# Mutating a minibinder against an ArsR family regulator

The target is an ArsR family transcriptional regulator from Phaeodactylibacter.

Target sequence: MHTWNTIKAVNTNKLDQAIDILETLQQPRSARILKYLKEHERGALLDLALCLRMATEELEQQLELLCQSRVISRHDDVYGCYYTLNAVRLKYAGKVARGLAAFYRE

Starting binder sequence: SLSEEELEALVQELLKYMTSALRDIREKLEKGEKPDPKPKLAVRAMKAFGEAVDEADENGEFDYEAFVEKLKKYVKELQ

Predicted structure:
Amino acid sequence: MHTWNTIKAVNTNKLDQAIDILETLQQPRSARILKYLKEHERGALLDLALCLRMATEELEQQLELLCQSRVISRHDDVYGCYYTLNAVRLKYAGKVARGLAAFYRE
Amino acid sequence: SLSEEELEALVQELLKYMTSALRDIREKLEKGEKPDPKPKLAVRAMKAFGEAVDEADENGEFDYEAFVEKLKKYVKELQ
Repeated sequence: MHTWNTIKAVNTNKLDQAIDILETLQQPRSARILKYLKEHERGALLDLALCLRMATEELEQQLELLCQSRVISRHDDVYGCYYTLNAVRLKYAGKVARGLAAFYRE
Repeated sequence: SLSEEELEALVQELLKYMTSALRDIREKLEKGEKPDPKPKLAVRAMKAFGEAVDEADENGEFDYEAFVEKLKKYVKELQ
């Protein structure tokens, strides 16, 4: 049996992060971007735009949302800007959701 | 039977429903209040999401397709 003290351990910062991730997953184009980054390990804007057949301006907007939620990370190197998947963020959201589910099973 | 498009829409509704439930809890905690009891459906959605994340975890890599397919299976069972 879990108590009110158990749910207090899930602080508001953890909830905010989980909510941001969930909202990112609700974007239809997020699935295509995340699949690409899983399969290719990284992606530059132009490569992503060509593969996904998206206008670069539109793709940049979606990538910014994914970066804001930390589901992906932006990097710079000598060849330019590229993006990678941050798989750890989804695990974090899953842990929060499971903690809440356990709390309410009582 | 449900089309792939219908399954994807149901997964989106599940994610929206779960997000709303989390926002309610977040608001109560910010005010120092005890969160309200949640409907069984919301609790089941939280559990299903956590299980889908666990099944998608592959040695520090995340299999997004496996995650989505798990959620589709879950919403299909709700019908």

All structures and binding outcomes described here are computed predictions, and none has been measured.

## Lys47→Glu, Gly50→Ala, Glu51→Asn

With Lys47→Glu, Gly50→Ala and Glu51→Asn in the binder's second helix, the design ranks higher than the start and becomes the current lead.

Lys47 holds a positive charge near the target's Arg105. Glutamate replaces that repulsion with a salt bridge and also touches target Ala101. Ala50 rests against target Arg98, which glycine only grazes, and Asn51 hydrogen-bonds to the same arginine, whereas Glu51 has no steady partner. A better fit to these arginines probably explains the gain, though the mutations cannot be credited separately.

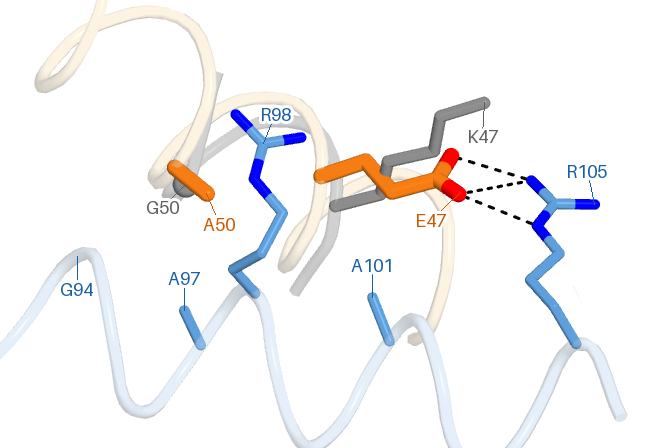
Lys47→Glu and Gly50→Ala near target Arg98, Ala101 and Arg105, with old side chains gray, new ones orange and target residues blue. Only one of the repeated predictions is pictured each time, with dashes for its possible hydrogen bonds; a bond that most other predictions lack is treated as absent in the text.

## Asp36→Ala, Arg44→Leu, Ala50→Val

The design carrying Asp36→Ala, Arg44→Leu and Ala50→Val ranks far lower than the current lead, which is kept.

In the binder's first loop, position 36 loses its backbone hydrogen bond to target Tyr104. Position 44 has little contact in either form. Val50 reaches target Ala97 as well as Arg98, but binder Val43 parts from target Ala101. A branched side chain may be too bulky where the helices approach closely, although the loop change could matter as much.

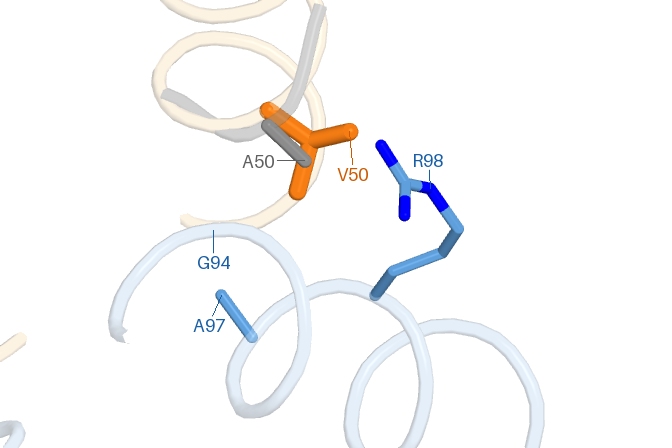
Ala50→Val beside target Gly94, Ala97 and Arg98.

## Glu47→Ile, Phe62→Tyr, Glu65→Lys

Together, Glu47→Ile, Phe62→Tyr and Glu65→Lys rank lower and are not carried forward.

Ile47 still touches target Ala101 but cannot form the salt bridge with Arg105. In the binder's third helix, reversing the charge at position 65 removes the salt bridge to target Lys35. Tyr62, in the second loop, meets target Ala87 and Leu90 as phenylalanine does, so the lost charge pairs are the likelier cause.

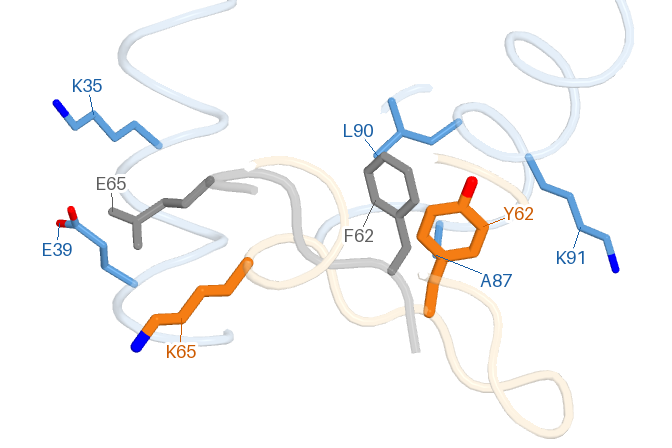
Phe62→Tyr and Glu65→Lys with target Lys35, Glu39, Ala87 and Leu90.

## Lys38→Val, Glu65→Asp

The binder mutations Lys38→Val and Glu65→Asp give a design that ranks higher and takes over as the current lead.

Val38 lies against target Tyr104, as the lysine does. Asp65 keeps the salt bridge to target Lys35 and remains near the like charge of target Glu39. These contacts do little to explain the improvement. A new salt bridge nearby, between binder Asp63 and the target's own Lys38, may contribute.

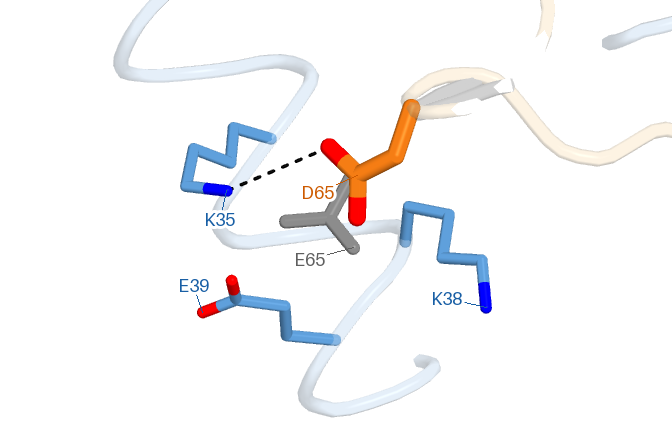
Glu65→Asp near target Lys35, Lys38 and Glu39.

## Met46→Asp, Phe49→Met, Asp54→Tyr

After Met46→Asp, Phe49→Met and Asp54→Tyr, all in the second helix, the design ranks far lower. The current lead stands.

This binder cannot be placed reliably on the target, so only the old contacts offer clues. Met46 sits among target Ala97, Leu100 and Ala101, Phe49 covers target Leu22, Leu25, Ala93 and Gly94, and Asp54 pairs with target Arg98. Burying a carboxylate on a nonpolar surface is generally costly, which makes Asp46 a suspect, but the design also gives up the ring at 49 and the charge at 54.

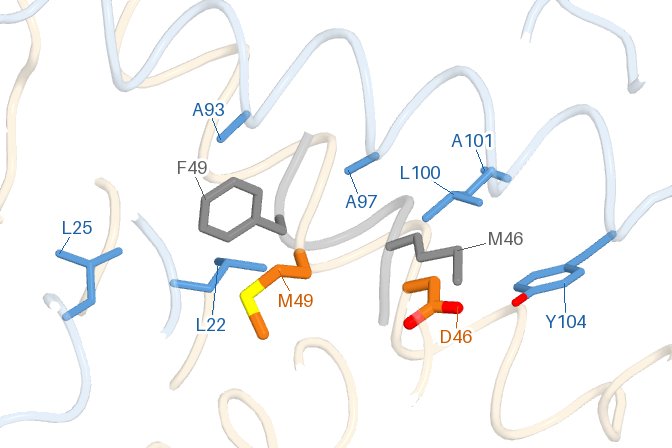
Phe49→Met and Met46→Asp with target Leu22, Leu25, Ala97, Leu100 and Ala101.

## Met18→Ile, Lys40→Glu, Asp57→Thr

Combining Met18→Ile, Lys40→Glu and Asp57→Thr yields a design that ranks higher, and all three pass into the current lead.

Ile18, in the first helix, preserves the contact with target Leu22. Glu40 forms a salt bridge with target Arg105, where Lys40 has no steady partner. Thr57 stays against target Lys91 but gives up aspartate's salt bridge. Elsewhere, binder Phe49 gains target Ala97 and binder Phe62 gains target Leu25, so the benefit may come partly from resettled nonpolar packing.

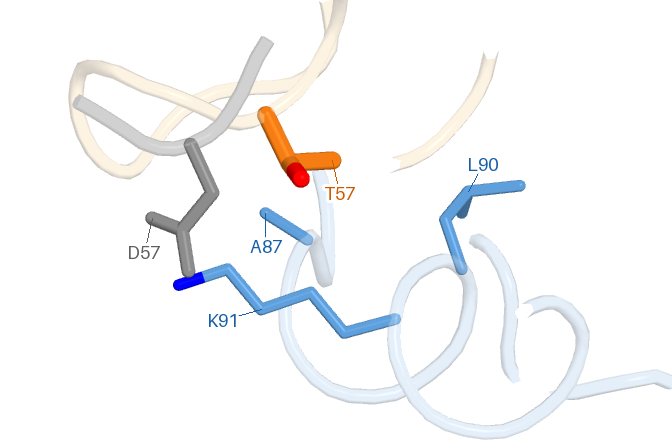
Asp57→Thr beside target Ala87, Leu90 and Lys91.

## Leu29→Phe, Met46→Asp, Glu47→Ser

Leu29→Phe, Met46→Asp and Glu47→Ser rank far lower as a set and are dropped.

At the end of the first helix, Phe29 meets target Asn11 and Leu15 in place of Trp4. Asp46 no longer reaches target Leu100, and Ser47 loses the salt bridge to target Arg105. Another steep fall with Asp46 strengthens the inference that this position needs a hydrophobic side chain, without isolating it.

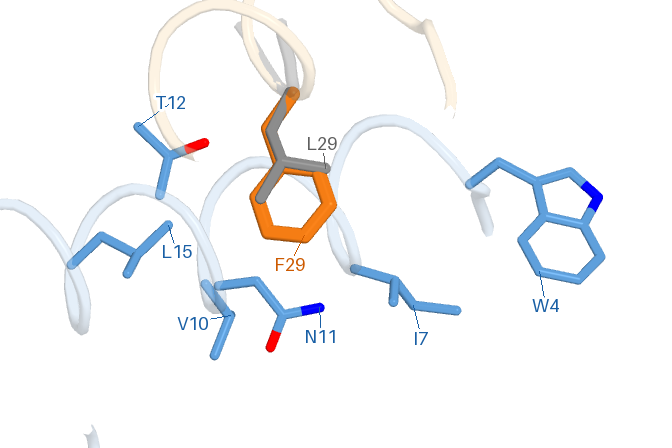
Leu29→Phe near target Trp4, Asn11 and Leu15.

## Glu33→Leu, Arg44→Gln

With Glu33→Leu and Arg44→Gln, the ranking is about the same, and the current lead is retained.

Glu33, in the first loop, only brushes target Trp4, and leucine finds no lasting contact. Arginine and glutamine at 44 both merely graze target Arg105. These positions appear too peripheral to matter much.

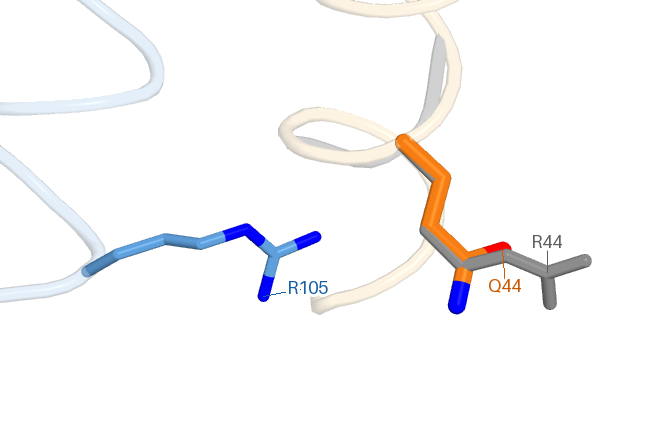
Arg44→Gln with target Arg105.

## Asn51→Glu, Thr57→Tyr, Phe62→Trp

The design with Asn51→Glu, Thr57→Tyr and Phe62→Trp ranks lower and is set aside.

Glu51 loses the hydrogen bond to target Arg98. Tyr57 extends beyond target Lys91 to Leu90 and hydrogen-bonds to the backbone of target Ala87. Trp62 gains target Leu85 and Ala87 but leaves Leu25, while binder Ile18 and Ala50 lose target Leu22 and Gly94, respectively. The larger rings may make their new contacts at the expense of the fit elsewhere.

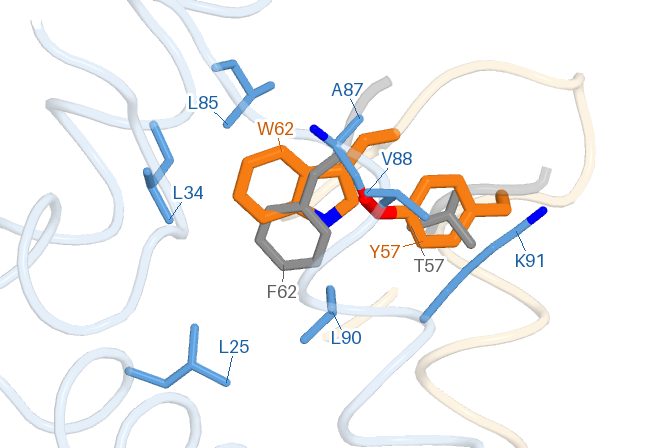
Phe62→Trp and Thr57→Tyr among target Leu25, Leu34, Ala87, Leu90 and Lys91.

## Leu15→Ala, Asn51→Asp, Phe62→Arg

Introducing Leu15→Ala, Asn51→Asp and Phe62→Arg makes the binder rank far lower, leaving the current lead in place.

Ala15 remains against target Gln26, and Asp51 forms a salt bridge with target Arg98. Arg62, however, has no stable contact, whereas phenylalanine covers target Leu25, Leu34 and Leu90. A charged group is probably a poor match for these leucines. The binder's N-terminal glutamates also pick up contacts with target Arg29, Arg32 and Lys35, suggesting a shifted pose.

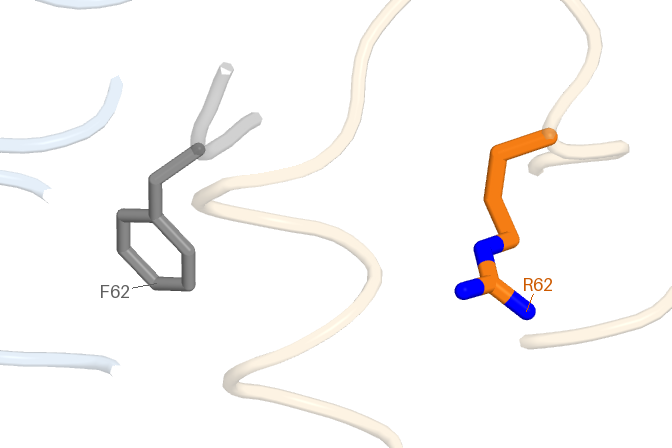
Phe62→Arg, with the old binder laid onto the new pose and no target residue close enough to draw.

## Leu15→Phe, Phe49→Val, Gly60→Asn

A binder bearing Leu15→Phe, Phe49→Val and Gly60→Asn ranks lower, so none of these is kept.

Phe15 adds target Leu22 to its contact with Gln26, and Asn60 in the second loop gains a hydrogen bond to target Lys91. Val49 holds only target Leu22, losing the ring's contacts with Leu25, Ala93, Gly94 and Ala97. The additions seem unable to make up for an underfilled hydrophobic pocket.

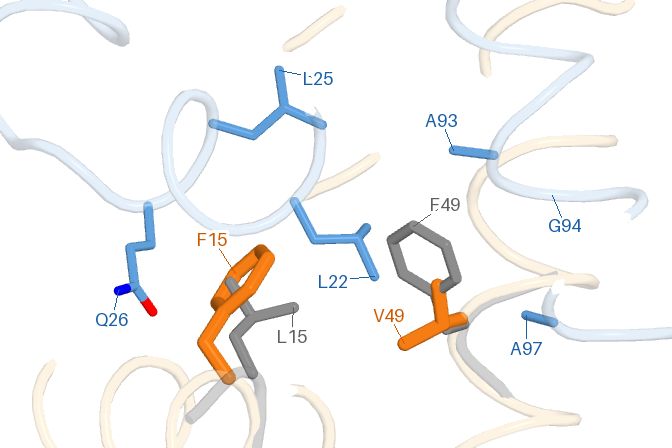
Phe49→Val and Leu15→Phe near target Leu22, Leu25, Gln26 and Ala97.

## Leu22→Val, Glu47→Asp, Tyr64→Trp

The binder mutations Leu22→Val, Glu47→Asp and Tyr64→Trp leave the ranking essentially unchanged and are not adopted.

Val22 retains target Leu15, Ile19 and Leu100. Asp47 leaves target Ala101 but pairs with both Arg98 and Arg105, while binder Glu40 loses its salt bridge. Trp64 adds target Leu25 and Leu34 to Ala31 and Lys35. Each mutation preserves the side chain's chemical class, which may be why the set is tolerated.

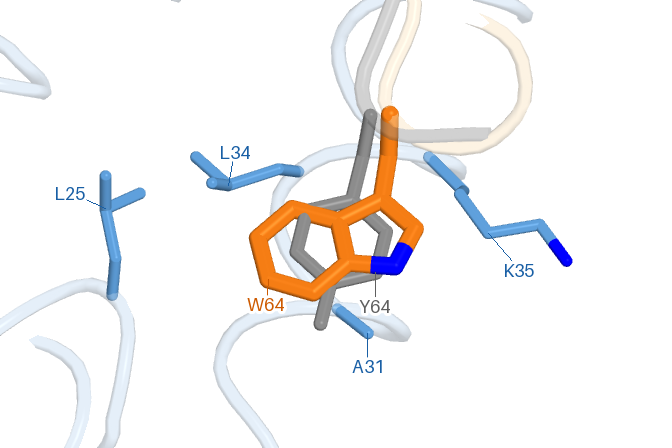
Tyr64→Trp beside target Leu25, Ala31, Leu34 and Lys35.

## Glu40→Lys, Asn51→Glu

Glu40→Lys and Asn51→Glu restore two starting residues, and the design ranks about level with the current lead, which stays.

Both the salt bridge from position 40 to target Arg105 and the hydrogen bond from position 51 to target Arg98 disappear. They seem dispensable, perhaps because binder Glu47 and Asp54 already engage those arginines. This suggests that the earlier fall involving Asn51→Glu owes more to Tyr57 or Trp62.

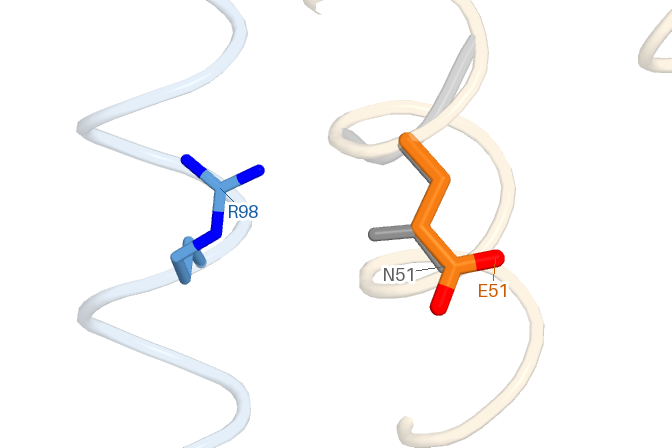
Asn51→Glu with target Arg98.

## Glu30→Ser, Phe49→Asn, Val53→Phe

The ranking hardly moves with Glu30→Ser, Phe49→Asn and Val53→Phe, and the current lead remains.

Position 30 only skims target Thr12 in either form. Asn49 keeps just target Ala97, but Phe53, one helical turn away, extends beyond valine's partners, target Leu90 and Gly94, to Ile21, Leu22, Leu25 and Ala93. The new ring appears to fill much of the space that Phe49 vacates, implying that either position can supply this pocket.

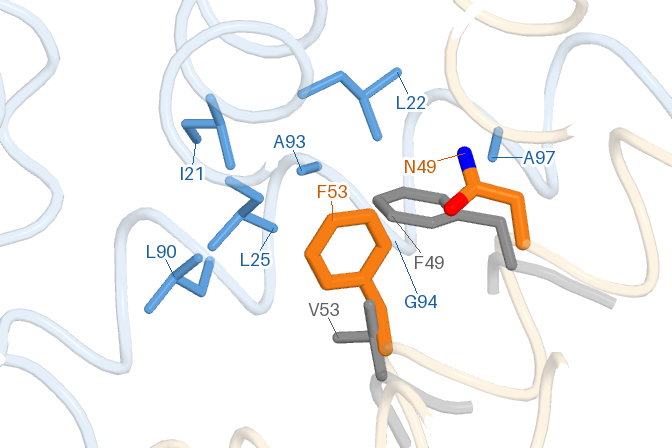
Val53→Phe and Phe49→Asn among target Ile21, Leu22, Leu25, Leu90 and Ala97.

## Val43→Pro, Phe62→His

Paired, Val43→Pro and Phe62→His rank far lower and are discarded.

Pro43 keeps target Ala101 and Tyr104 but loses Arg105, and proline may distort the second helix because it lacks a backbone amide hydrogen. The more polar His62 leaves target Leu25, Leu34 and Leu90 and makes only glancing contact with target Lys38. Either mutation could account for the fall.

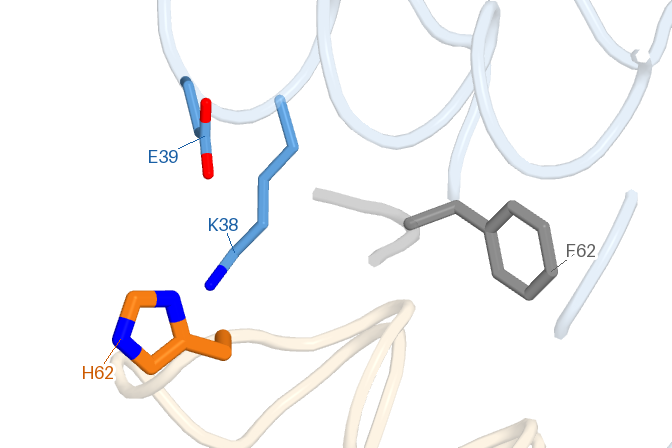
Phe62→His near target Lys38 and Glu39, with the old binder laid onto the new pose.

## Leu15→His, Arg23→Val, Glu40→Asp

With Leu15→His, Arg23→Val and Glu40→Asp, the binder ranks lower and does not replace the current lead.

His15 keeps target Gln26, adds Leu25 and hydrogen-bonds to the backbone of target Leu22. Asp40 preserves the salt bridge to target Arg105. Val23 still touches target Ile19 but cannot pair with target Glu23 as arginine does. That loss is a plausible cause, as is placing polar histidine against leucines.

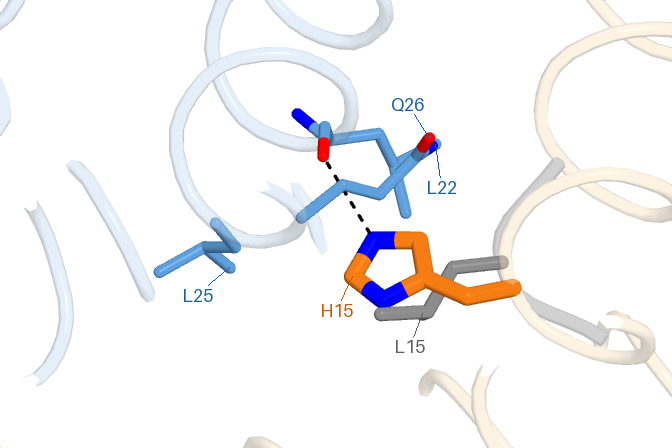
Leu15→His beside target Leu22, Leu25 and Gln26.

## The final design and what the predictions favor

The best design overall carries Met18→Ile, Lys38→Val, Lys40→Glu, Lys47→Glu, Gly50→Ala, Glu51→Asn, Asp57→Thr and Glu65→Asp. It ranks far higher than the start, and its interface is predicted with confidence.

Final binder sequence: SLSEEELEALVQELLKYITSALRDIREKLEKGEKPDPVPELAVRAMEAFANAVDEATENGEFDYDAFVEKLKKYVKELQ

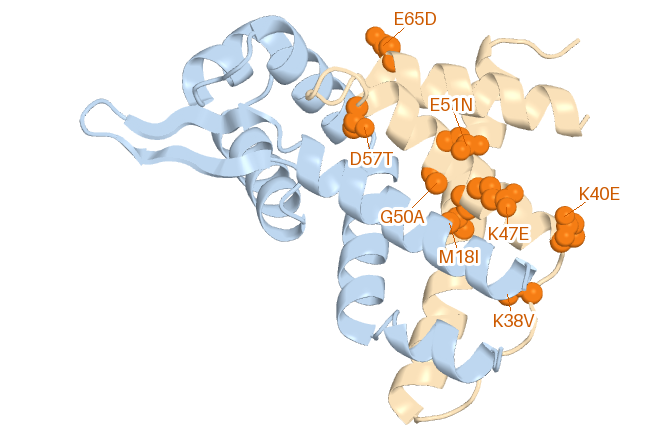
The final complex, with the target pale blue, the binder pale orange and side chains that differ from the start as orange spheres.

The predictions favor a well-filled nonpolar center, although every mutation comes in a group, so individual roles are inferred. Binder Met46 suits target Ala97, Leu100 and Ala101. A phenylalanine at binder position 49, or alternatively 53, fills the pocket by target Leu22 and Leu25. Binder Phe62 covers target Leu25, Leu34 and Leu90, and every design replacing it ranks lower. Aliphatic residues at binder positions 22, 25 and 43 extend this surface toward target Leu100 and Tyr104, while a small alanine fits position 50.

Around that center, the predictions favor complementary charges: an acid at binder position 47 for target Arg105, an acid at 65 for target Lys35, and arginine at 23 for target Glu23. The best design also keeps binder Arg26 against target Asp16 and binder Asp54 against target Arg98. Binder positions 30, 33, 40, 44 and 51 appear more forgiving.

The binder changes to avoid are those seen in the steepest predicted falls, chiefly aspartate at 46 and arginine or histidine at 62, and possibly proline at 43 or valine at 50. Extra contacts from larger side chains do not by themselves improve predicted binding.